# An antibody Fv against a LigA subunit domain, mutation by mutation

We begin with an antibody Fv that sits across a mostly helical surface of its target, a bacterial extradiol ring-cleavage dioxygenase LigAB LigA subunit domain-containing protein.

Target: MTDIDKALLDPTSVFKTPEDVLKAHDLTREQKIEILRRWEYDARELQVADDESMTGGSNNLLQRVLESLSALGYVPDPDKEPPTMQG

Starting design: VH: EVQLVESGGGLVQPGRSLRLSCTASGFTFRKAQMSWVRQAPGKGLEWVAEISKFGPITYTEYAESVKGRFTISRDDSKSIVYLQMNSLRTEDTALYYCTRIQLITDRSTGGHYFAMDVWGKGTTVTVSS VL: DIQMTQSPSSVSASVGDRVTITCRASQSLGSSLNWYQQKPGKAPKLLIYAASRLQSGVPSRFSGSGSGTDFTLTISSLQPEDFASYFCQQLDYIPVTFGGGTKVEME

Structure prediction before any mutation:
């Protein structure tokens, strides 16, 4: 039912909110974590773009993604974190 | 010193309601994912429901056999998880365990694994005429 | 739903025996398989997670192996405190499902 490959490529094309990922009954817990980790990456990129344009548009989204990951018990692995912002 | 203590079990007639409580101690409850598992007399284990909550996010899931009749909830200020059981049936007769679901990340593979690492002693629910 | 089939349903054994319990899942779990021990009148206790990883405090005579659909719990030299029921479980898919259990009892 959920197009997992599409969700991993672009979570917003499949889910309206990070919380909807948690409620997807056809996903495994691991799949939910991986989709939300991709969304975290995307949300961090959006926040960098907003900071560069001097607008505050995405703070609530990143917080919601991180809270959704935390609801699954996720603790970031430093060795597997997305690349840091380069500047 | 991690502990889960269930209470609220008893003898009730079919169609009635009962609320189970599970009091947690020894860990950060507000970050924990919690679950109920039941065991009918002389039978195996059956997962019933689970809940996690972090900030405003609440996540719940239910076994099909209890969906619509049971509600899992939590009070983080009291470190209690509840199971409200409505429209009880004789097949709901069981010992009900409270348990914690722990995510474990294997550093060597990066894989994510889940396990029920802490269990209470259970509380007995008997649904009988 | 993932069906978890354990065998045997019971085994009679003596202290010192090697005991092997199997669990078969109706679809692949990778390594996401847990084992629990339940002594009479007690709650289950986590023994092994991720198919082969021993939980803290579990004696090394317990070991787990397997991946995909076929998994094995082995007790290399049975001790008196090991007479109990053992359950496999998958927790990665909803609904969470357990095997039917294996009772290990004194011969």
């Amino acid at each position: 039912m959920t197009d997992i490959d599409k969700a991993l490529l672009d979570p917003t094309s499949v889910f309206k909110t990070p919380e909807d990922v948690l409620k997807a009954h056809d996903l495994t817990r691991e799949q939910k974590i991986e989709i939300l980790r991709r969304w975290e990456y995307d949300a961090r990129e959006l926040q960098v773009a907003d900071d560069e344009s001097m607008t505050g548009g995405s703070n609530n989204l990143l917080q919601r993604v991180l809270e959704s990951l935390s609801a699954l018990g996720y603790v970031p692995d430093p060795d597997k974190e997305p690349p840091t912002m380069q500047g | 010193e991690v502990q889960l203590v269930e209470s609220g079990g008893g003898l009730v007639q079919p169609g009635r309601s009962l609320r189970l409580s599970c009091t947690a101690s020894g860990f950060t409850f507000r970050k924990a994912q919690m679950s109920w598992v039941r065991q009918a007399p002389g039978k195996g284990l059956e997962w019933v429901a689970e809940i996690s909550k972090f900030g405003p996010i609440t996540y719940t899931e239910y076994a099909e056999s209890v969906k619509g009749r049971f509600t899992i909830s939590r009070d983080d200020s009291k470190s209690i998880v509840y199971l409200q059981m409505n429209s009880l049936r004789t097949e709901d007769t069981a010992l009900y365990y409270c348990t914690r679901i722990q995510l474990i990340t294997d550093r060597s593979t990066g894989g994510h694994y889940f396990a029920m690492d802490v269990w209470g002693k259970g509380t007995t629910v008997t649904v009988s005429s | 739903d993932i069906q978890m089939t354990q065998s045997p349903s019971s085994v009679s054994a003596s202290v010192g025996d090697r005991v092997t319990i199997t669990c078969r899942a109706s679809q692949s779990l990778g390594s996401s398989l847990n084992w629990y021990q339940q002594k009479p009148g007690k709650a289950p206790k986590l023994l092994i997670y991720a198919a082969s990883r021993l939980q803290s405090g579990v004696p090394s005579r317990f070991s787990g192996s397997g991946s995909g659909t076929d998994f094995t719990l082995t007790i290399s030299s049975l001790q008196p405190e090991d007479f109990a029921s053992y359950f496999c479980q998958q927790l990665d898919y909803i609904p969470v499902t357990f095997g039917g259990g294996t009772k290990v009892e004194m011969e």

Numbering runs sequentially along each chain. Every structure here is modeled, and every verdict on binding is predicted from the modeled interface rather than measured.

The target's Arg29 forms a salt bridge with VH Glu50, lies against VH Phe114, and hydrogen-bonds to the backbone of VL Leu91 and Asp92. CDR-H2 covers target Glu67, Ser70 and Ala71, while CDR-H3 reaches Glu30, Ile33, Gly73 and Tyr74. This design is our reference, and any mutant that improves on the reference takes its place.

## VH F114L

We first shrink VH Phe114, which rests on target Arg29 and Ile33, to leucine. The mutant is predicted to bind far more weakly. It has no reliable pose, perhaps because leucine is too short to fill this space.

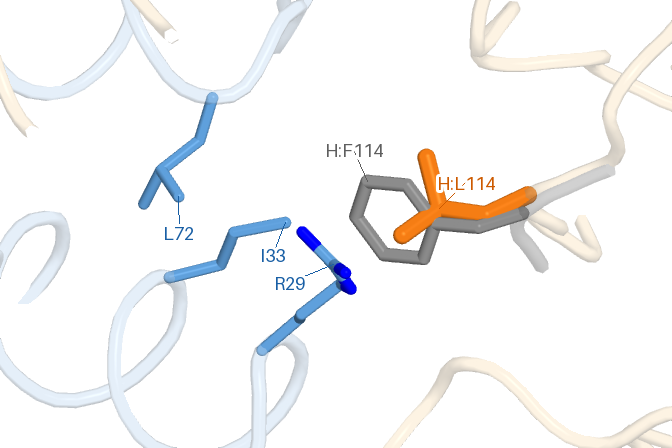
VH F114L overlaid on the reference pose, with the old side chain gray, the new one orange, and target Arg29, Ile33 and Leu72 blue. In every panel, a dashed line is a polar contact in that particular model; a bond that most other predictions lack is treated as absent in the text.

## VH L103D

VH Leu103 lies against target Gly73 and Tyr74, and here it becomes aspartate. This is computed to be highly unfavorable. The model cannot place the Fv with confidence, and burying a charge against that loop is a likely cause.

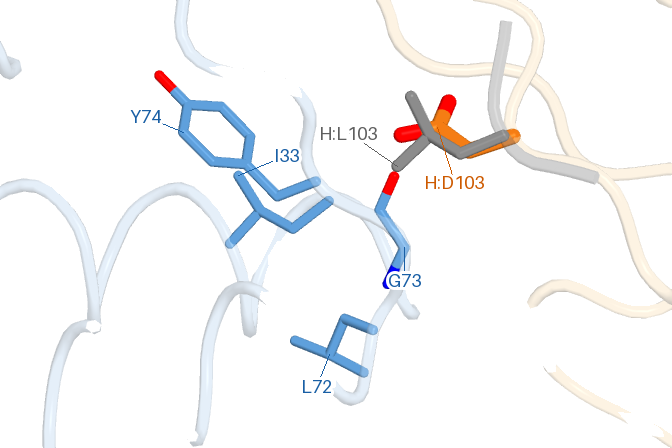
VH L103D with target Ile33, Leu72, Gly73 and Tyr74.

## VH S52F

Now phenylalanine replaces VH Ser52, which touches target Ala71 and hydrogen-bonds to its backbone. The mutation is predicted to weaken binding sharply. No dependable pose emerges, suggesting that there is no room for a ring so close to the helix.

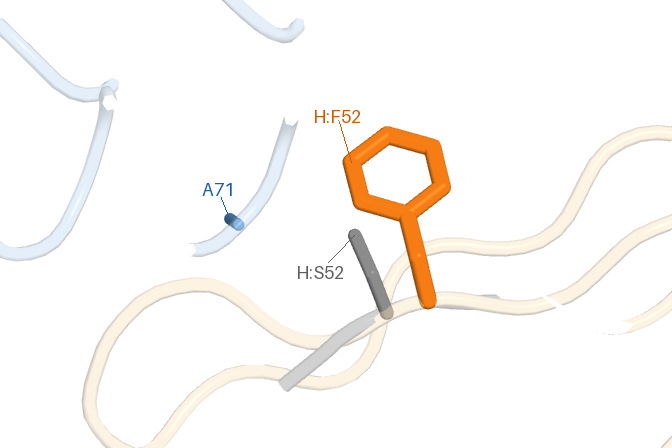
VH S52F with target Ala71.

## VL L91Q

VL Leu91, whose backbone hydrogen-bonds to target Arg29, becomes glutamine. The change is predicted to be deleterious, and the pose turns uncertain. Glutamine offers the same backbone, so the leucine side chain may help hold CDR-L3 in shape.

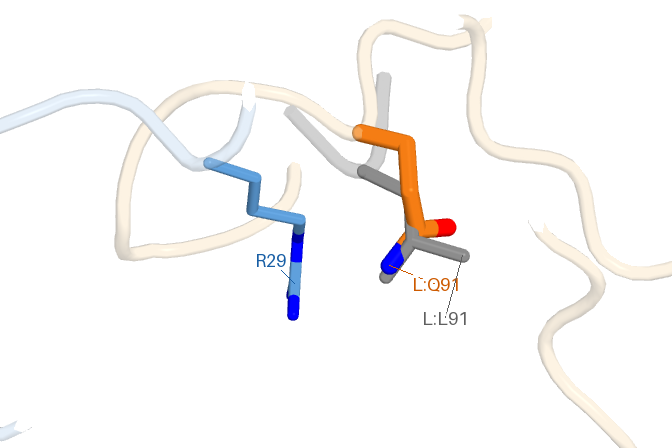
VL L91Q with target Arg29.

## VH P56R/T109W

Arginine replaces VH Pro56, which leans on target Glu67, and tryptophan replaces VH Thr109, which has no lasting target contact. The pair is predicted to be neutral and is not kept. Arg56 forms a salt bridge with Glu67, VH Ile57 picks up target Ala71, and Trp109 finds no steady partner. The bridge may only just repay the cost of taking its charges out of water.

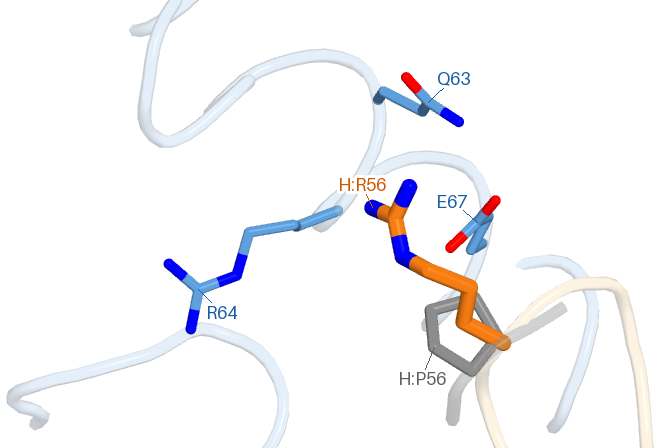
VH P56R with target Gln63, Arg64 and Glu67.

## VH G111Y

Next, tyrosine goes in for VH Gly111, a CDR-H3 residue with no consistent target contact. This mutant is predicted to bind more tightly and becomes the reference. Tyr111 only grazes target Glu30, while VH Tyr59 gains a hydrogen bond to the backbone of target Leu22. So light a touch explains little, but replacing a flexible glycine may steady the loop.

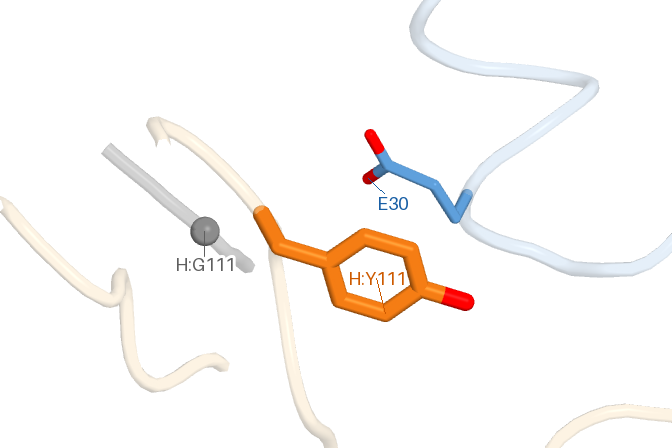
VH G111Y with target Glu30.

## VH L103K

We return to VH Leu103, on target Gly73 and Tyr74, and try lysine. The mutation is predicted to diminish binding. Lysine keeps both contacts, so its hydrocarbon stem probably stands in for leucine while its charged tip suits the site less well.

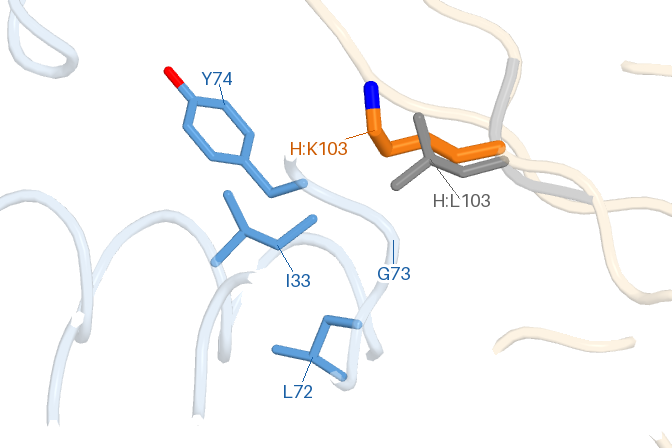
VH L103K with target Ile33, Leu72, Gly73 and Tyr74.

## VH S52V/VL V96D

Here VH Ser52, hydrogen-bonded to target Ala71, becomes valine, and VL Val96, which brushes target Arg29, becomes aspartate. Together they are computed to be strongly unfavorable, leaving no trustworthy pose. Valine lacks serine's hydroxyl and aspartate may bury a charge, but we cannot separate their effects.

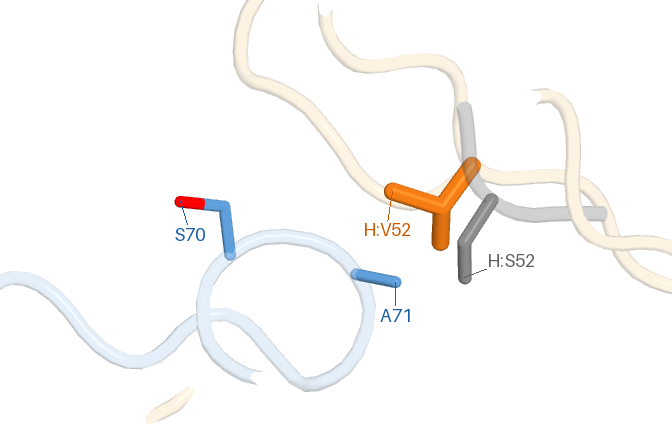
VH S52V with target Ser70 and Ala71.

## VH L103Q

What about glutamine in place of VH Leu103, against target Gly73 and Tyr74? The mutant is predicted to bind more weakly. Gln103 merely skims target Ile33, Gly73, Tyr74 and Val75. Although VH Lys53 gains target Ser70, VH Ser52 loses its hydrogen bond and VH Phe54 leaves target Glu67. This patch seems to prefer a nonpolar partner.

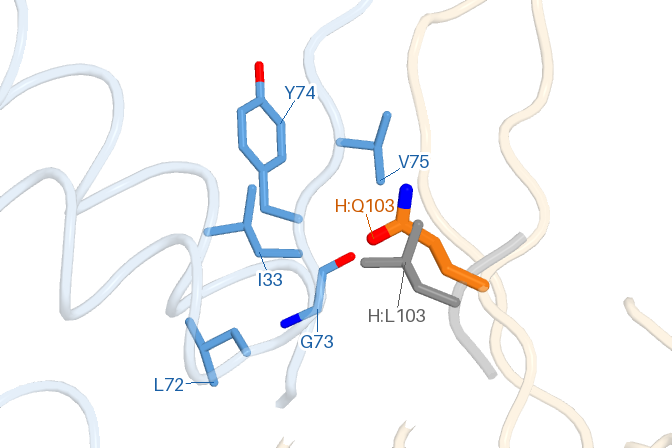
VH L103Q with target Ile33, Gly73, Tyr74 and Val75.

## VL I94L

VL Ile94, which sits on target His25 in the reference, changes to its isomer leucine. The swap is predicted to weaken binding. Leu94 makes only glancing contact with target His25 and Arg29, so branching near the backbone probably gives the closer fit.

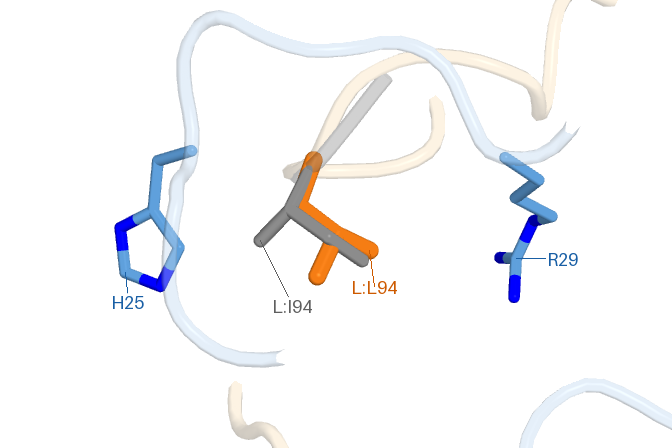
VL I94L with target His25 and Arg29.

## VH F114D

Aspartate now replaces VH Phe114 beside target Arg29 and Ile33. This is predicted to be severely deleterious, and the Fv finds no convincing placement. We might expect a salt bridge to Arg29, but aspartate probably lacks the reach and leaves a gap.

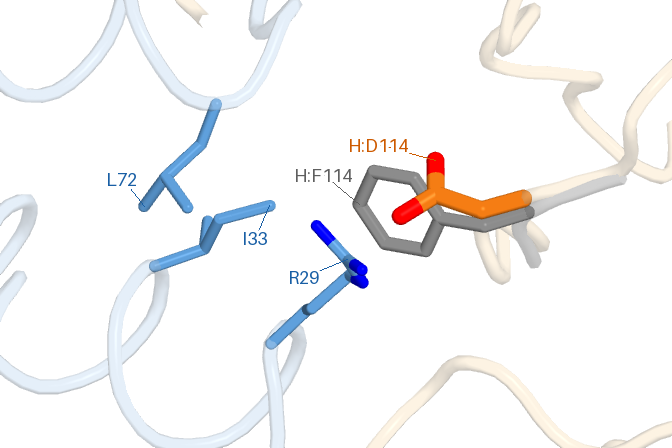
VH F114D overlaid on the reference pose, with target Arg29, Ile33 and Leu72.

## VH H112Y/VL Y93N

VH His112, which hydrogen-bonds to target Glu30 and contacts Ile33 and Tyr74, becomes tyrosine. VL Tyr93, lying along target Asp26, Leu27 and Thr28, becomes asparagine. The combination is predicted to diminish binding greatly, and its pose is unresolved. Crowding by the larger ring, lost packing from the smaller amide, or both could be responsible.

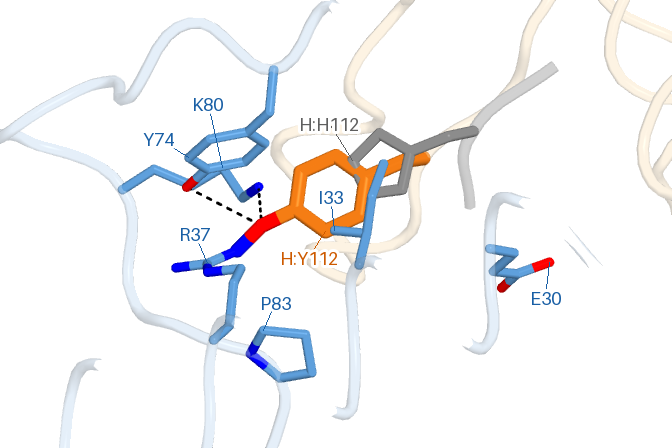
VH H112Y with target residues including Glu30, Ile33 and Tyr74.

## VH G110D

VH Gly110, in faint contact with target Glu30, becomes aspartate. The mutant is predicted to bind about as tightly as the reference, which stays in place. Asp110 forms a salt bridge with target Arg37, but VH Tyr59 loses its bond to target Leu22, and VL Tyr93 and Ile94 slip off target Leu27 and His25. Gains and losses plausibly cancel.

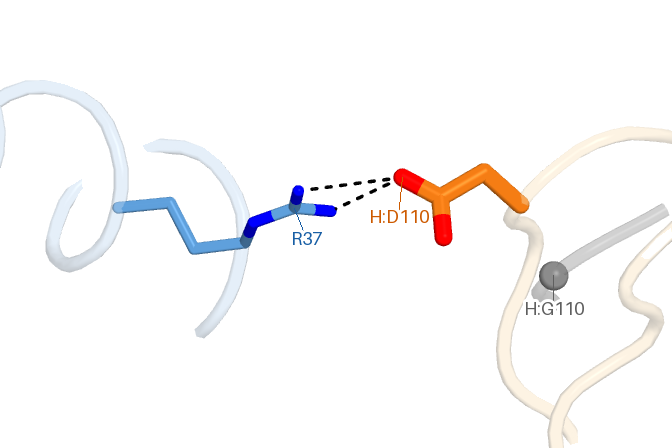
VH G110D with target Arg37.

## VH Q33L

In CDR-H1, leucine replaces VH Gln33, which rests against target Leu72. The mutation is predicted to strengthen binding, and we carry it forward with G111Y. Leu33 lightly touches target Arg29, Ala71 and Leu72, and the bond from VH Tyr59 to target Leu22 disappears. These contacts do not explain the gain, though removing a partly buried amide might.

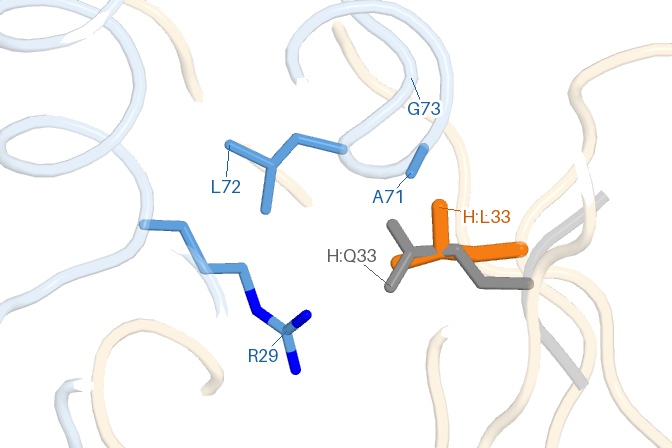
VH Q33L with target Arg29, Ala71, Leu72 and Gly73.

## VH F54Q/F114R

VH Phe54, on target Glu67 and Ser70, becomes glutamine, while VH Phe114, on target Arg29 and Ile33, becomes arginine. The pair is predicted to boost binding, and both mutations join the reference.

The pose shifts. Gln54 has no stable contact, and Arg114 lies against Arg29 despite their like charges, hydrogen-bonding to the backbone of target Leu72. VH Arg107 gains a salt bridge to target Asp79, VH Lys53 meets target Ser70, and VH Tyr59 regains its bond to target Leu22. Meanwhile, VH Ser52 loses its hydrogen bond, and VH Ile57 leaves target Glu19 and Ser68. Arginine may supply the reach that leucine and aspartate lack, but neither mutation can take the credit alone.

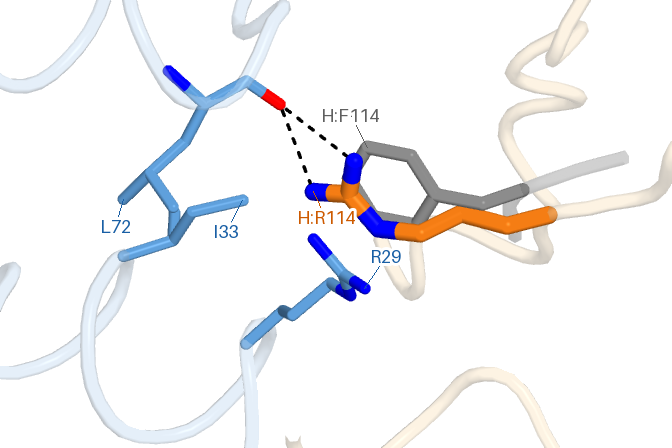
VH F114R with target Arg29, Ile33 and Leu72.

## VH P56S

Serine replaces VH Pro56, still resting on target Glu67. The mutant is predicted to bind much more weakly. Ser56 hydrogen-bonds to Glu67 and VL Tyr93 loses target Asp26, which hardly explains so large an effect. Since arginine is tolerated here in an earlier double mutant, serine may simply offer too little packing surface.

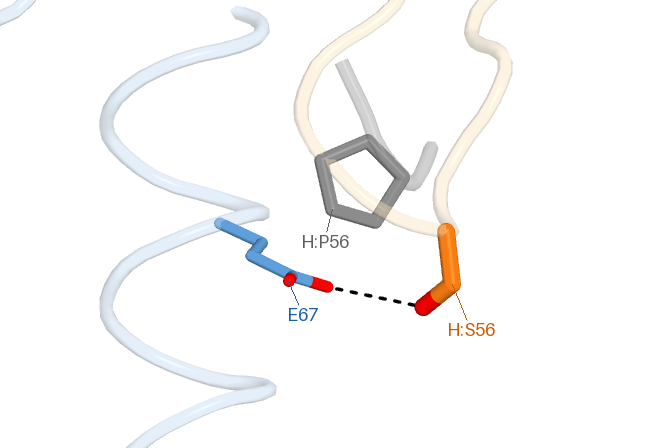
VH P56S with target Glu67.

## VH Q33L/F54Q/G111Y/F114R

The best design combines these VH mutations with an unchanged VL. It is predicted to bind far more tightly than the start, with moderate confidence in the modeled interface.

Final design: VH: EVQLVESGGGLVQPGRSLRLSCTASGFTFRKALMSWVRQAPGKGLEWVAEISKQGPITYTEYAESVKGRFTISRDDSKSIVYLQMNSLRTEDTALYYCTRIQLITDRSTGYHYRAMDVWGKGTTVTVSS VL: DIQMTQSPSSVSASVGDRVTITCRASQSLGSSLNWYQQKPGKAPKLLIYAASRLQSGVPSRFSGSGSGTDFTLTISSLQPEDFASYFCQQLDYIPVTFGGGTKVEME

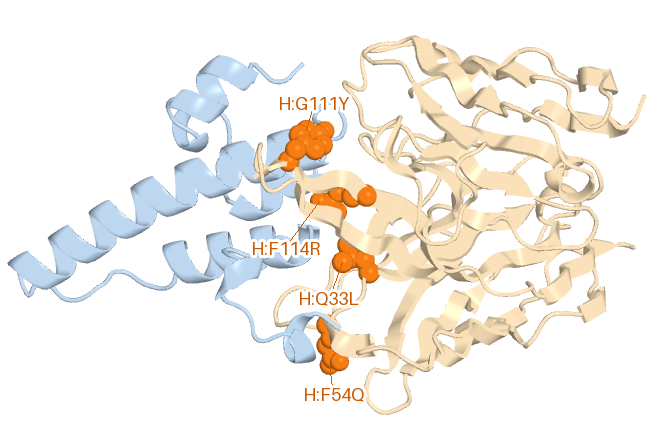
The whole final complex, with the target pale blue, the Fv pale orange, and side chains that differ from the start as orange spheres.

So what does this target want? The predictions favor surrounding its Arg29 with an acid at VH 50, the backbone of VL 91 and 92, and a large side chain at VH 114, either phenylalanine or, alongside VH Gln54, arginine. Around that center, VH His112 holds target Glu30, VL Tyr93 covers the target loop from Asp26 to Thr28, and VH Arg107 pairs with target Asp79.

They also favor leucine at VH 33 and 103, tyrosine at VH 111, isoleucine at VL 94, and a small serine at VH 52. They argue against shortening VH 114, putting polar or charged groups at VH 103, adding bulk at VH 52, or trading VH Pro56 for serine. And a new salt bridge or hydrogen bond is not, by itself, a reason to expect tighter binding.